Student: The target is the surface-adhesin protein from Pasteurellaceae: MKKTIVIFTALLLAACTNPSATQTTSAKKADVQSQQEVPITPPKDTQNGFLQLMPGIFYYVDMDSIWVDNQDKRLIHFDAVINLDKGLYVFKEYPTLFAKSMRQYKILNCENFHFTHVRSDFYADFWGDGIRTAPKRQSQHTITLQPQSSLYILGQVMCANMYRRK

The starting antibody Fv, numbered sequentially along each chain, is: VH: QVQLVQSGAEVKKPGASVKVSCKASGYSSLFGFTHWVRQAPGQGLEWMGRIHPFFGFIKYAPRLQDRVTMTRDTSTSTVYMELSSLRSEDTAVYYCARPGDDDPGGFSVWGQGTTVTVSS VL: DVVMTQSPLSLPVTLGQPASISCKSSQSLLHGYRDNDLNWFQQRPGQSPRRLIYKASNRASGVPDRFSGSGSGTDFTLKISRVEAEDVGVYYCMQSVYPPPTFGQGTRLEIK

Predicted starting complex, target first:
Amino acid sequence: MKKTIVIFTALLLAACTNPSATQTTSAKKADVQSQQEVPITPPKDTQNGFLQLMPGIFYYVDMDSIWVDNQDKRLIHFDAVINLDKGLYVFKEYPTLFAKSMRQYKILNCENFHFTHVRSDFYADFWGDGIRTAPKRQSQHTITLQPQSSLYILGQVMCANMYRRK
Amino acid sequence: QVQLVQSGAEVKKPGASVKVSCKASGYSSLFGFTHWVRQAPGQGLEWMGRIHPFFGFIKYAPRLQDRVTMTRDTSTSTVYMELSSLRSEDTAVYYCARPGDDDPGGFSVWGQGTTVTVSS
Amino acid sequence: DVVMTQSPLSLPVTLGQPASISCKSSQSLLHGYRDNDLNWFQQRPGQSPRRLIYKASNRASGVPDRFSGSGSGTDFTLKISRVEAEDVGVYYCMQSVYPPPTFGQGTRLEIK
Repeated sequence: MKKTIVIFTALLLAACTNPSATQTTSAKKADVQSQQEVPITPPKDTQNGFLQLMPGIFYYVDMDSIWVDNQDKRLIHFDAVINLDKGLYVFKEYPTLFAKSMRQYKILNCENFHFTHVRSDFYADFWGDGIRTAPKRQSQHTITLQPQSSLYILGQVMCANMYRRK
Repeated sequence: QVQLVQSGAEVKKPGASVKVSCKASGYSSLFGFTHWVRQAPGQGLEWMGRIHPFFGFIKYAPRLQDRVTMTRDTSTSTVYMELSSLRSEDTAVYYCARPGDDDPGGFSVWGQGTTVTVSS
Repeated sequence: DVVMTQSPLSLPVTLGQPASISCKSSQSLLHGYRDNDLNWFQQRPGQSPRRLIYKASNRASGVPDRFSGSGSGTDFTLKISRVEAEDVGVYYCMQSVYPPPTFGQGTRLEIK
């Protein structure tokens, strides 16, 4: 249930769900066991500073990560964070270390309300912390959100309140 | 022109508590944390923690987490910092800081400072 | 915590001459996405800090162009091309890349 929802959500979030990135080529010593998933339990309580986007899904926005682009003031940058329920062996220099979370860097254009996925990183600790590595291939792309989704609603709040000035 | 206006100077005895307010006026954005930073006489700046004035998310500096409490009142656009079990080492000027409208960096707007003197 | 080290700690300068302040971080501020979130503040006696530079090289609104910032990774510099009497005060760098935000010790700029 929870791990299915997390995996399903991660797959819907574009390049970060690229099977080649999440399936990490076998580490040197763990070739036989590299196909086994490492079950992990994400924290149940939301860490302070994060907003959970859907109940029962380990998918969050890092509220410290929201900023207006320095050159195009229509653009708001933010990080989505996914706490994984399956460890991923993605650290080439540390073959027994596995990722516990991902950060996904997103841009919201408040003029046309397009969301863009810029890229993702894997992190060794929950909440997008610790040792980091980038997937080998990443492409930027536009994301279509359902108008009633939590991220869409958060986007409306961001755009409505970012540019209020007397 | 977001401005942060802080409460007035306080004189306290060791063991007491102090509660400093920071009110945003001209407030134009809901996004961004209000940070608290203190400066002891002749010393540098020390980060104490931050609170989101709309969502209420809080993070404290580990050295102070047992004595500091931050709260907010969304109806008045005010955040508060309370420091308990005061010691003479807590004598400092206490500042709030936040992002502004023209420059979204996290420390672009500062309050005027609140002097807290702890003396026996 | 990321340690920010400024030099010099005291900087006497003749009016009209350039000044340069160094800030060095204990670890690289090249995050990979949020690079070089390094700020410079000026604090005049008895006043609140005022931001001069954000993200290493961007001048804040209303800051004179005699102030400039540069650097990347671990080494950052604030320069004043021609020091004026109003520039007297203490200058701080601060990194915002890795929690918690941390400040340098300050550099006191004085007129000779």

Tutor: All complexes and binding outcomes here are predicted rather than measured.

Student: Would you rate VH Ser28Lys/VL Tyr33Leu as positive, negative or null for affinity?

Tutor: Negative, the predictions say, so the starting design remains the current lead. VH Ser28 rests against target Arg164 and hydrogen-bonds to its backbone, while VL Tyr33 bonds to target His77 and lies against Tyr105. The mutant cannot be placed reliably, and neither mutation can be blamed alone.

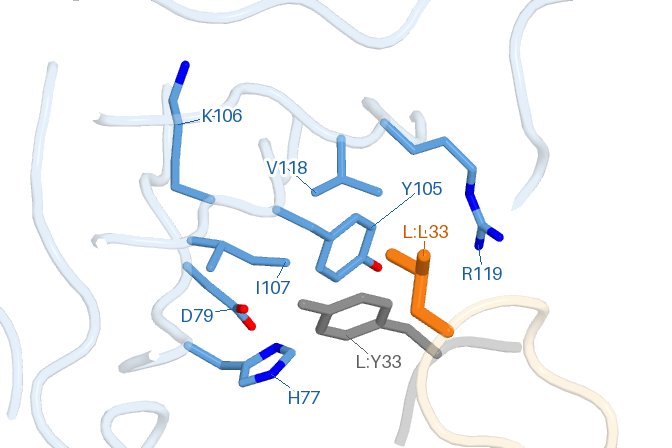
VL Tyr33Leu, with the old side chain gray, the new one orange, and target residues including His77 and Tyr105 blue. Dashes in these pictures mark polar contacts in a single prediction; a bond that most other predictions lack is treated as absent in the text.

Student: Is VL Tyr33His predicted to be the better binder?

Tutor: Yes, predicted far better, and it becomes the current lead. This CDR-L1 residue leaves target His77 and Tyr105 to settle against Arg103 and Tyr123, hydrogen-bonding to Arg103 and the Gly128 backbone. Target Arg132 also gains a hydrogen bond to the VL Gly32 backbone and a salt bridge with VL Asp35. The smaller ring may let the whole loop seat better.

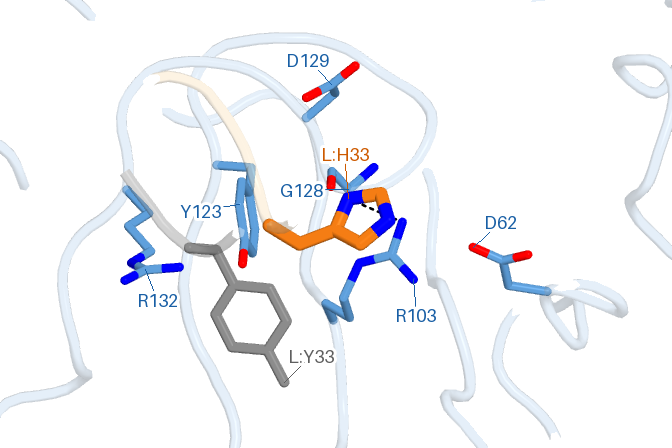
VL Tyr33His near target Arg103, Tyr123 and Gly128, with the old binder overlaid on the new pose.

Student: How would VH Gly26Val change engagement with the target?

Tutor: It is expected to weaken engagement, so it is dropped. Either residue only grazes the target around Arg164, but neighbouring CDR-H1 contacts rearrange: VH Tyr27 loses target Tyr163, and VH Phe31 loses target Asn161. Glycine perhaps permits a loop shape that branched valine resists.

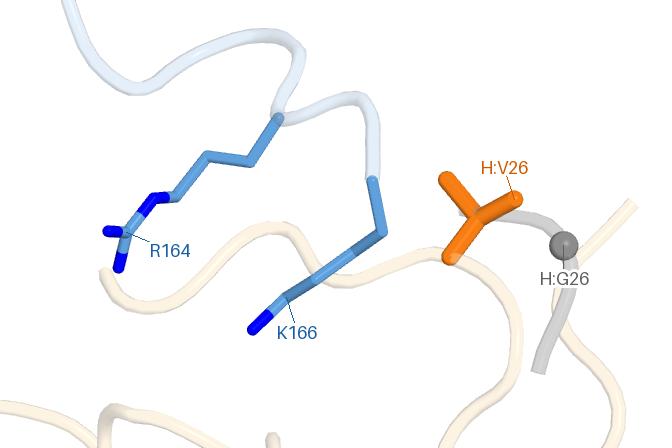
VH Gly26Val beside target Arg164 and Lys166.

Student: Rank VH Ser29Gln/Phe54Leu against the current lead: which binds more strongly?

Tutor: The variant appears stronger in the model, and both mutations carry forward. VH position 29 stays peripheral, while VH Leu54 in CDR-H2 keeps target Asn161 but gives up Val157. Elsewhere, VH Arg50 gains a salt bridge with target Asp64. That could explain the improvement, though we cannot say which mutation is responsible.

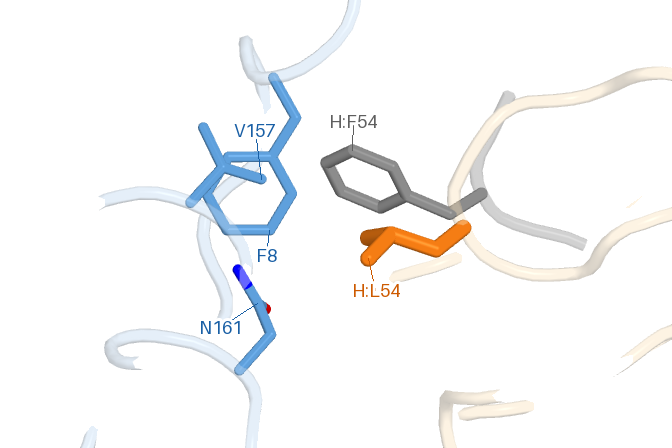
VH Phe54Leu with target Val157 and Asn161.

Student: Is VH Gln29Trp/VL His33Ser positive, negative or null for affinity?

Tutor: Strongly negative, by prediction, so the current lead stands. VH Gln29 only skims target Arg164, and tryptophan finds no stable partner. VL Ser33 still touches target Tyr123 but loses Arg103 and Gly128, and its loop's bonds to target Arg132 disappear. Serine may be too small to hold the loop there, although the paired mutation clouds that reading.

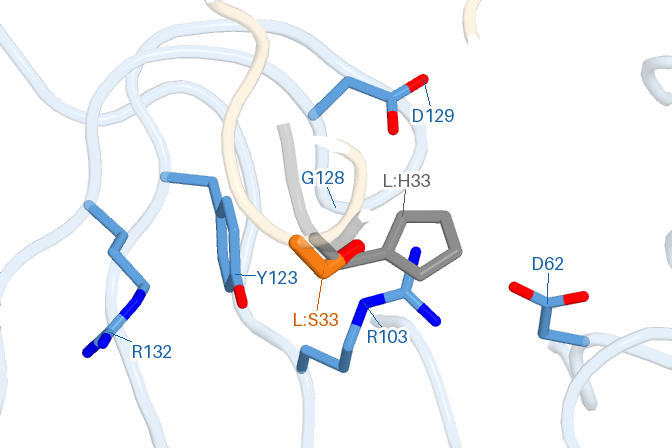
VL His33Ser among target Arg103, Tyr123 and Arg132.

Student: Is the VH Phe57Met design predicted to bind better?

Tutor: Yes, predicted better, and it takes over as the current lead. Methionine preserves phenylalanine's contacts with target Gly49 and Met63 and also reaches Leu51, while nearby VH Lys59 meets target Asn48. A flexible nonpolar chain probably follows this surface more closely than a rigid ring.

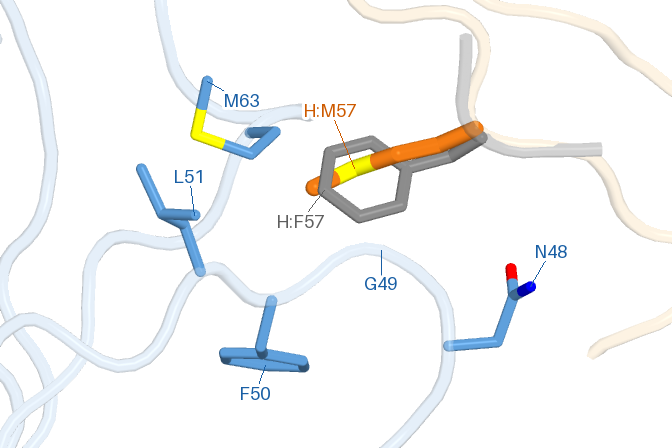
VH Phe57Met with target Gly49, Leu51 and Met63.

Student: What would VH Phe33Asn do to engagement?

Tutor: It greatly weakens modelled engagement and is not kept. Phenylalanine lies against target Asp64. Asparagine hydrogen-bonds to that residue instead, but the binder shifts and VH Asp102 loses target Asn70. The ring's bulk seems to support the pose in a way the new bond cannot.

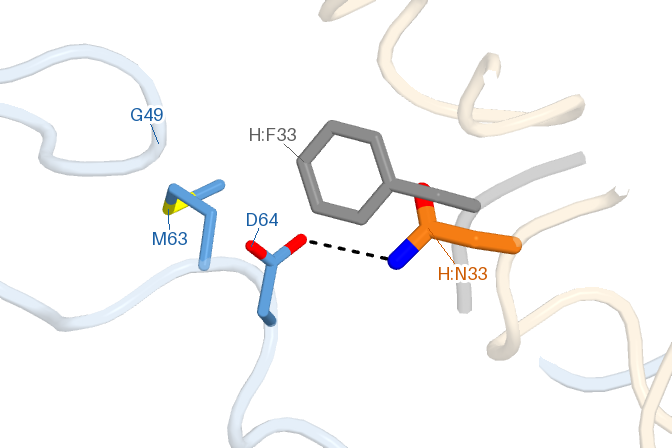
VH Phe33Asn beside target Met63 and Asp64.

Student: Which binds more strongly, VL His33Phe or the current lead?

Tutor: Neither; they are predicted to be about equivalent, so histidine stays. Phenylalanine sits against the same target residues, Arg103 and Tyr123, without the hydrogen bond to Arg103. A ring seated here may therefore matter more than that bond. The original tyrosine sits elsewhere, possibly because its hydroxyl favors other partners.

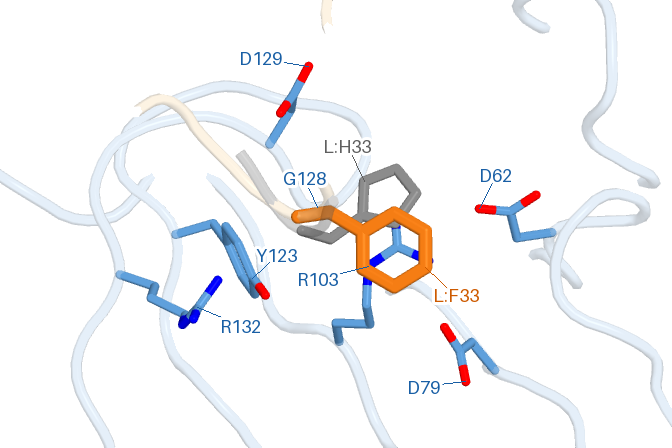
VL His33Phe with target Arg103 and Tyr123.

Student: How do you rate VH Phe33Asp for affinity?

Tutor: Strongly negative in the predictions, and the current lead is unchanged. No dependable pose emerges, so the new contacts are unknown. The mutation removes the ring resting on target Asp64 and would put one carboxylate near another, making both lost bulk and repulsion plausible causes.

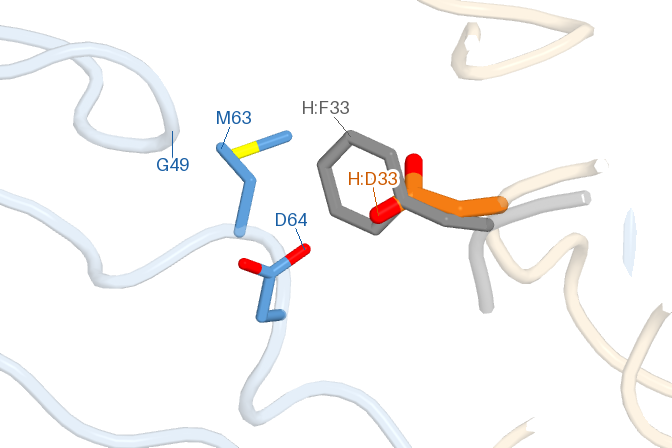
VH Phe33Asp near target Met63 and Asp64.

Student: Is VH Leu30Phe/VL Gly32Tyr predicted to be the better binder?

Tutor: No, predicted far worse, and both are discarded. VH Leu30 nestles among target Ile66, Met158, Asn161 and Met162. Phenylalanine leaves Met162 and spreads onto Met63, Leu154 and Val157, while VH Phe55 loses those last two. VL Tyr32 trades glycine's backbone bonds to target Gly130 and Arg132 for a bond to Arg119 and packing against Arg119 and Arg132. The pose moves, bringing VL Arg34 near the like-charged target Arg103. Either larger residue could be displacing useful contacts.

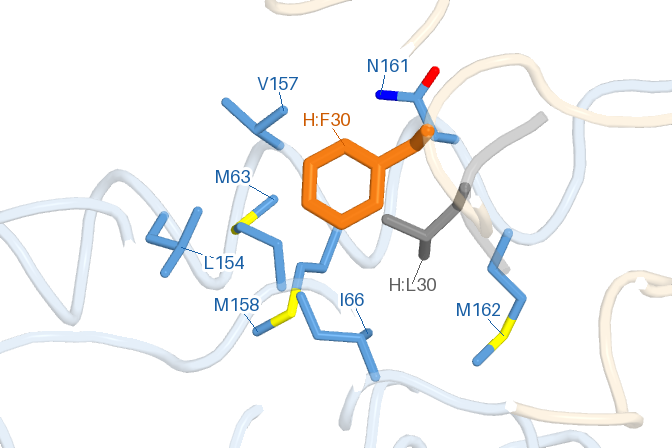
VH Leu30Phe among target Ile66, Leu154, Val157 and Met158.

Student: How would VH Tyr27Trp alter engagement?

Tutor: It weakens computed engagement, so tyrosine is retained. Tyrosine only brushes target Arg164 and Arg165, whereas tryptophan leans on target Lys73 and Tyr163. These added contacts do not explain the decline.

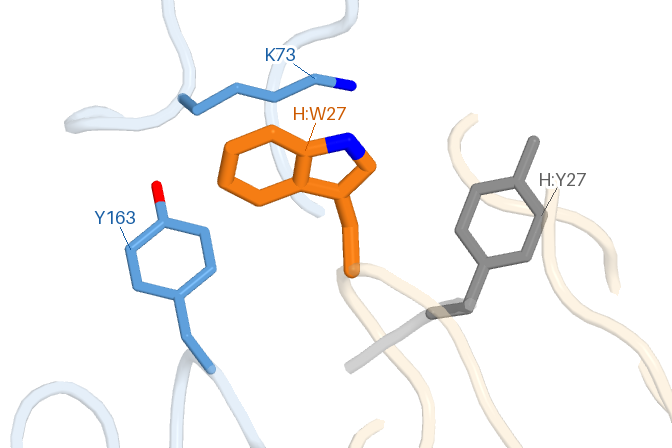
VH Tyr27Trp near target Lys73 and Tyr163, with the old binder overlaid on the new pose.

Student: How does VH Phe31Ile rank against the current lead?

Tutor: They look equivalent in the model, and phenylalanine stays. Isoleucine holds on to target Ile66, Trp67 and Val68 but no longer reaches Ile76 or Met162, while VH Asp101 picks up packing against target Val68. Covering the core of this hydrophobic patch may be enough.

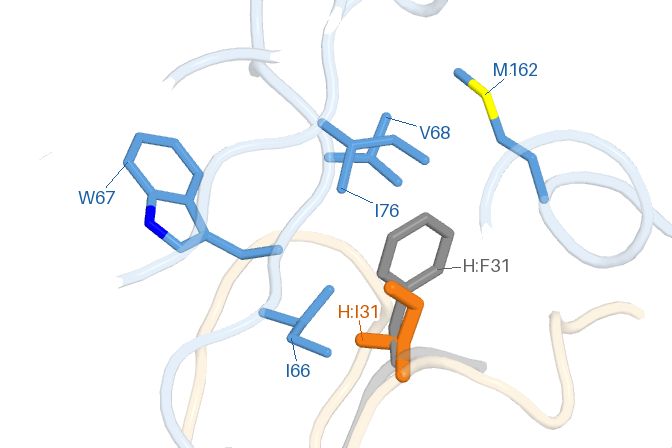
VH Phe31Ile with target Ile66, Trp67 and Val68.

Student: Would VL Gly32Ala be positive, negative or null for affinity?

Tutor: Null is the prediction, so glycine remains. Alanine exchanges the backbone bonds to target Gly130 and Arg132 for packing against Tyr123 and Arg132. VL Asp35 loses its salt bridge, but VH Asp101 and Asp102 gain bridges to target Arg164 and Lys73, respectively. Gains and losses may roughly cancel.

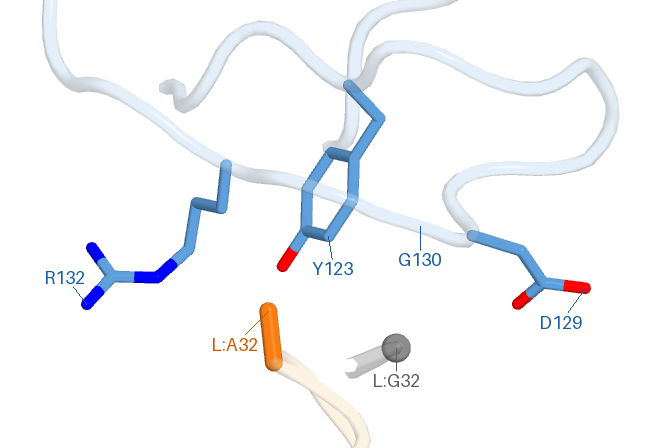
VL Gly32Ala beside target Tyr123, Gly130 and Arg132.

Student: Is VH Arg50Leu expected to make a better binder?

Tutor: No, predicted far worse, so arginine is kept. Its salt bridge with target Asp64 vanishes, and the shorter, neutral leucine makes only glancing contact with target Asn48. VH Phe55 also loses target Leu154. Pairing with Asp64 appears important, since a new bridge between VH Asp102 and target Lys73 does not rescue the design.

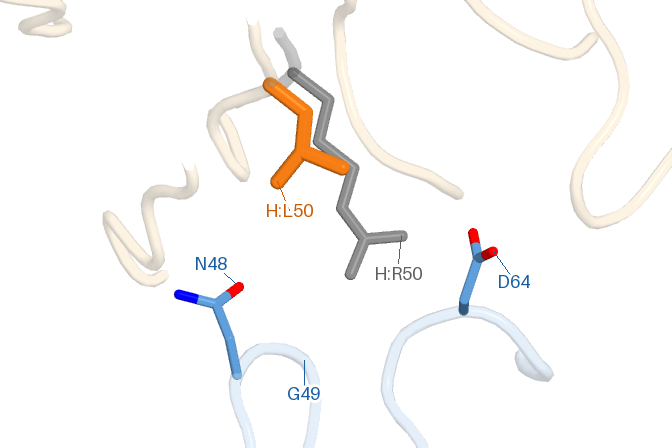
VH Arg50Leu with target Asn48 and Asp64.

Student: How would VH Phe31Ser/VL Asp35Pro change engagement?

Tutor: It is predicted to weaken engagement, and neither is adopted. VH Ser31 touches target Trp67 and hydrogen-bonds to the Val68 backbone, but abandons Ile66, Ile76 and Met162. VL Pro35 forfeits the salt bridge to target Arg132 and finds no lasting replacement. Either loss could account for the result.

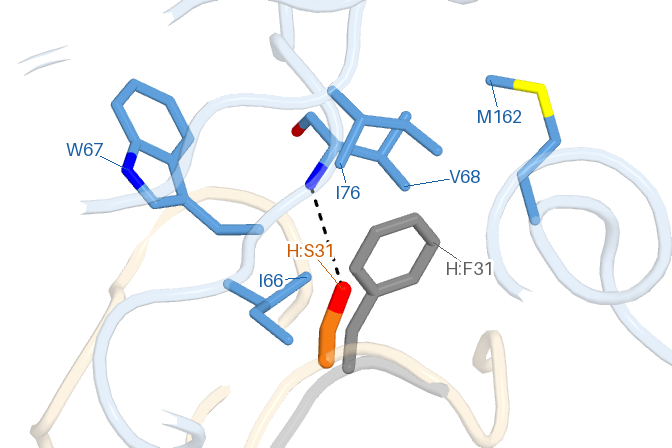
VH Phe31Ser near target Ile66, Trp67 and Val68.

Student: Which is stronger, VH Tyr27Phe/Phe31Met or the current lead?

Tutor: The current lead is computed to bind more strongly, and it stays. VH position 27 remains at the fringe, near target Arg165. VH Met31 keeps target Ile66 and adds Met158, but loses Trp67, Val68, Ile76 and Met162. Poorer coverage of that patch is a reasonable suspect, though this design does not isolate it.

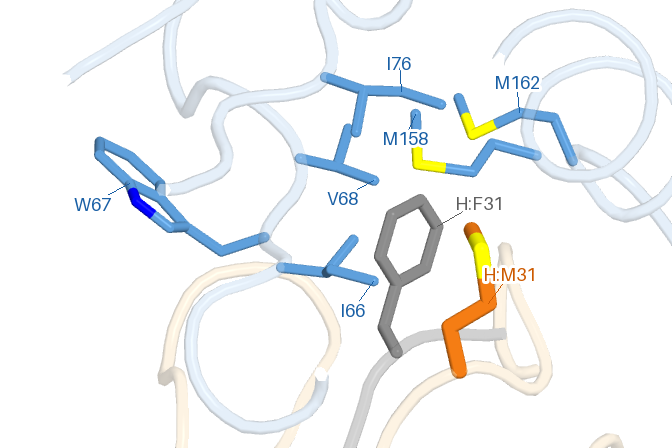
VH Phe31Met among target Ile66, Trp67 and Met158.

Student: Which design comes out best overall?

Tutor: The one carrying VH Ser29Gln/Phe54Leu/Phe57Met and VL Tyr33His. It is predicted to bind far better than the start, with a confidently modelled interface.

Its sequence is: VH: QVQLVQSGAEVKKPGASVKVSCKASGYSQLFGFTHWVRQAPGQGLEWMGRIHPLFGMIKYAPRLQDRVTMTRDTSTSTVYMELSSLRSEDTAVYYCARPGDDDPGGFSVWGQGTTVTVSS VL: DVVMTQSPLSLPVTLGQPASISCKSSQSLLHGHRDNDLNWFQQRPGQSPRRLIYKASNRASGVPDRFSGSGSGTDFTLKISRVEAEDVGVYYCMQSVYPPPTFGQGTRLEIK

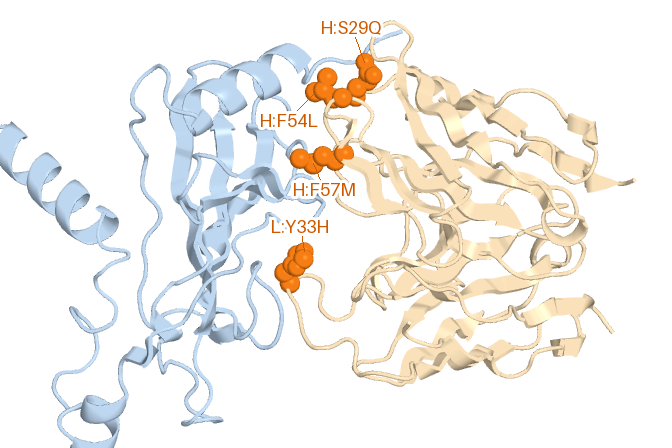
The final complex, with the target pale blue, the binder pale orange and the mutated side chains as orange spheres.

Student: So what does this target want from a binder?

Tutor: The predictions favor nonpolar side chains on its hydrophobic surface. VH Leu30 and Phe55 cover the target's stretch from Leu154 to Met162, phenylalanine or isoleucine at VH 31 covers target Ile66, Trp67 and Val68, and flexible VH Met57 reaches target Leu51 and Met63. At target Asp64, they favor both a positive partner, VH Arg50, and a supporting ring, VH Phe33.

In VL, they favor histidine or phenylalanine at 33 against target Arg103 and Tyr123, with glycine or alanine at 32 beside target Arg132.

They argue against small polar or acidic residues at VH 33, leucine at VH 50, and extra bulk at VH 26 or 27. Enlarging VH 30 and VL 32 together also fares badly, which suggests that new contacts are worth little if they displace those already holding the pose.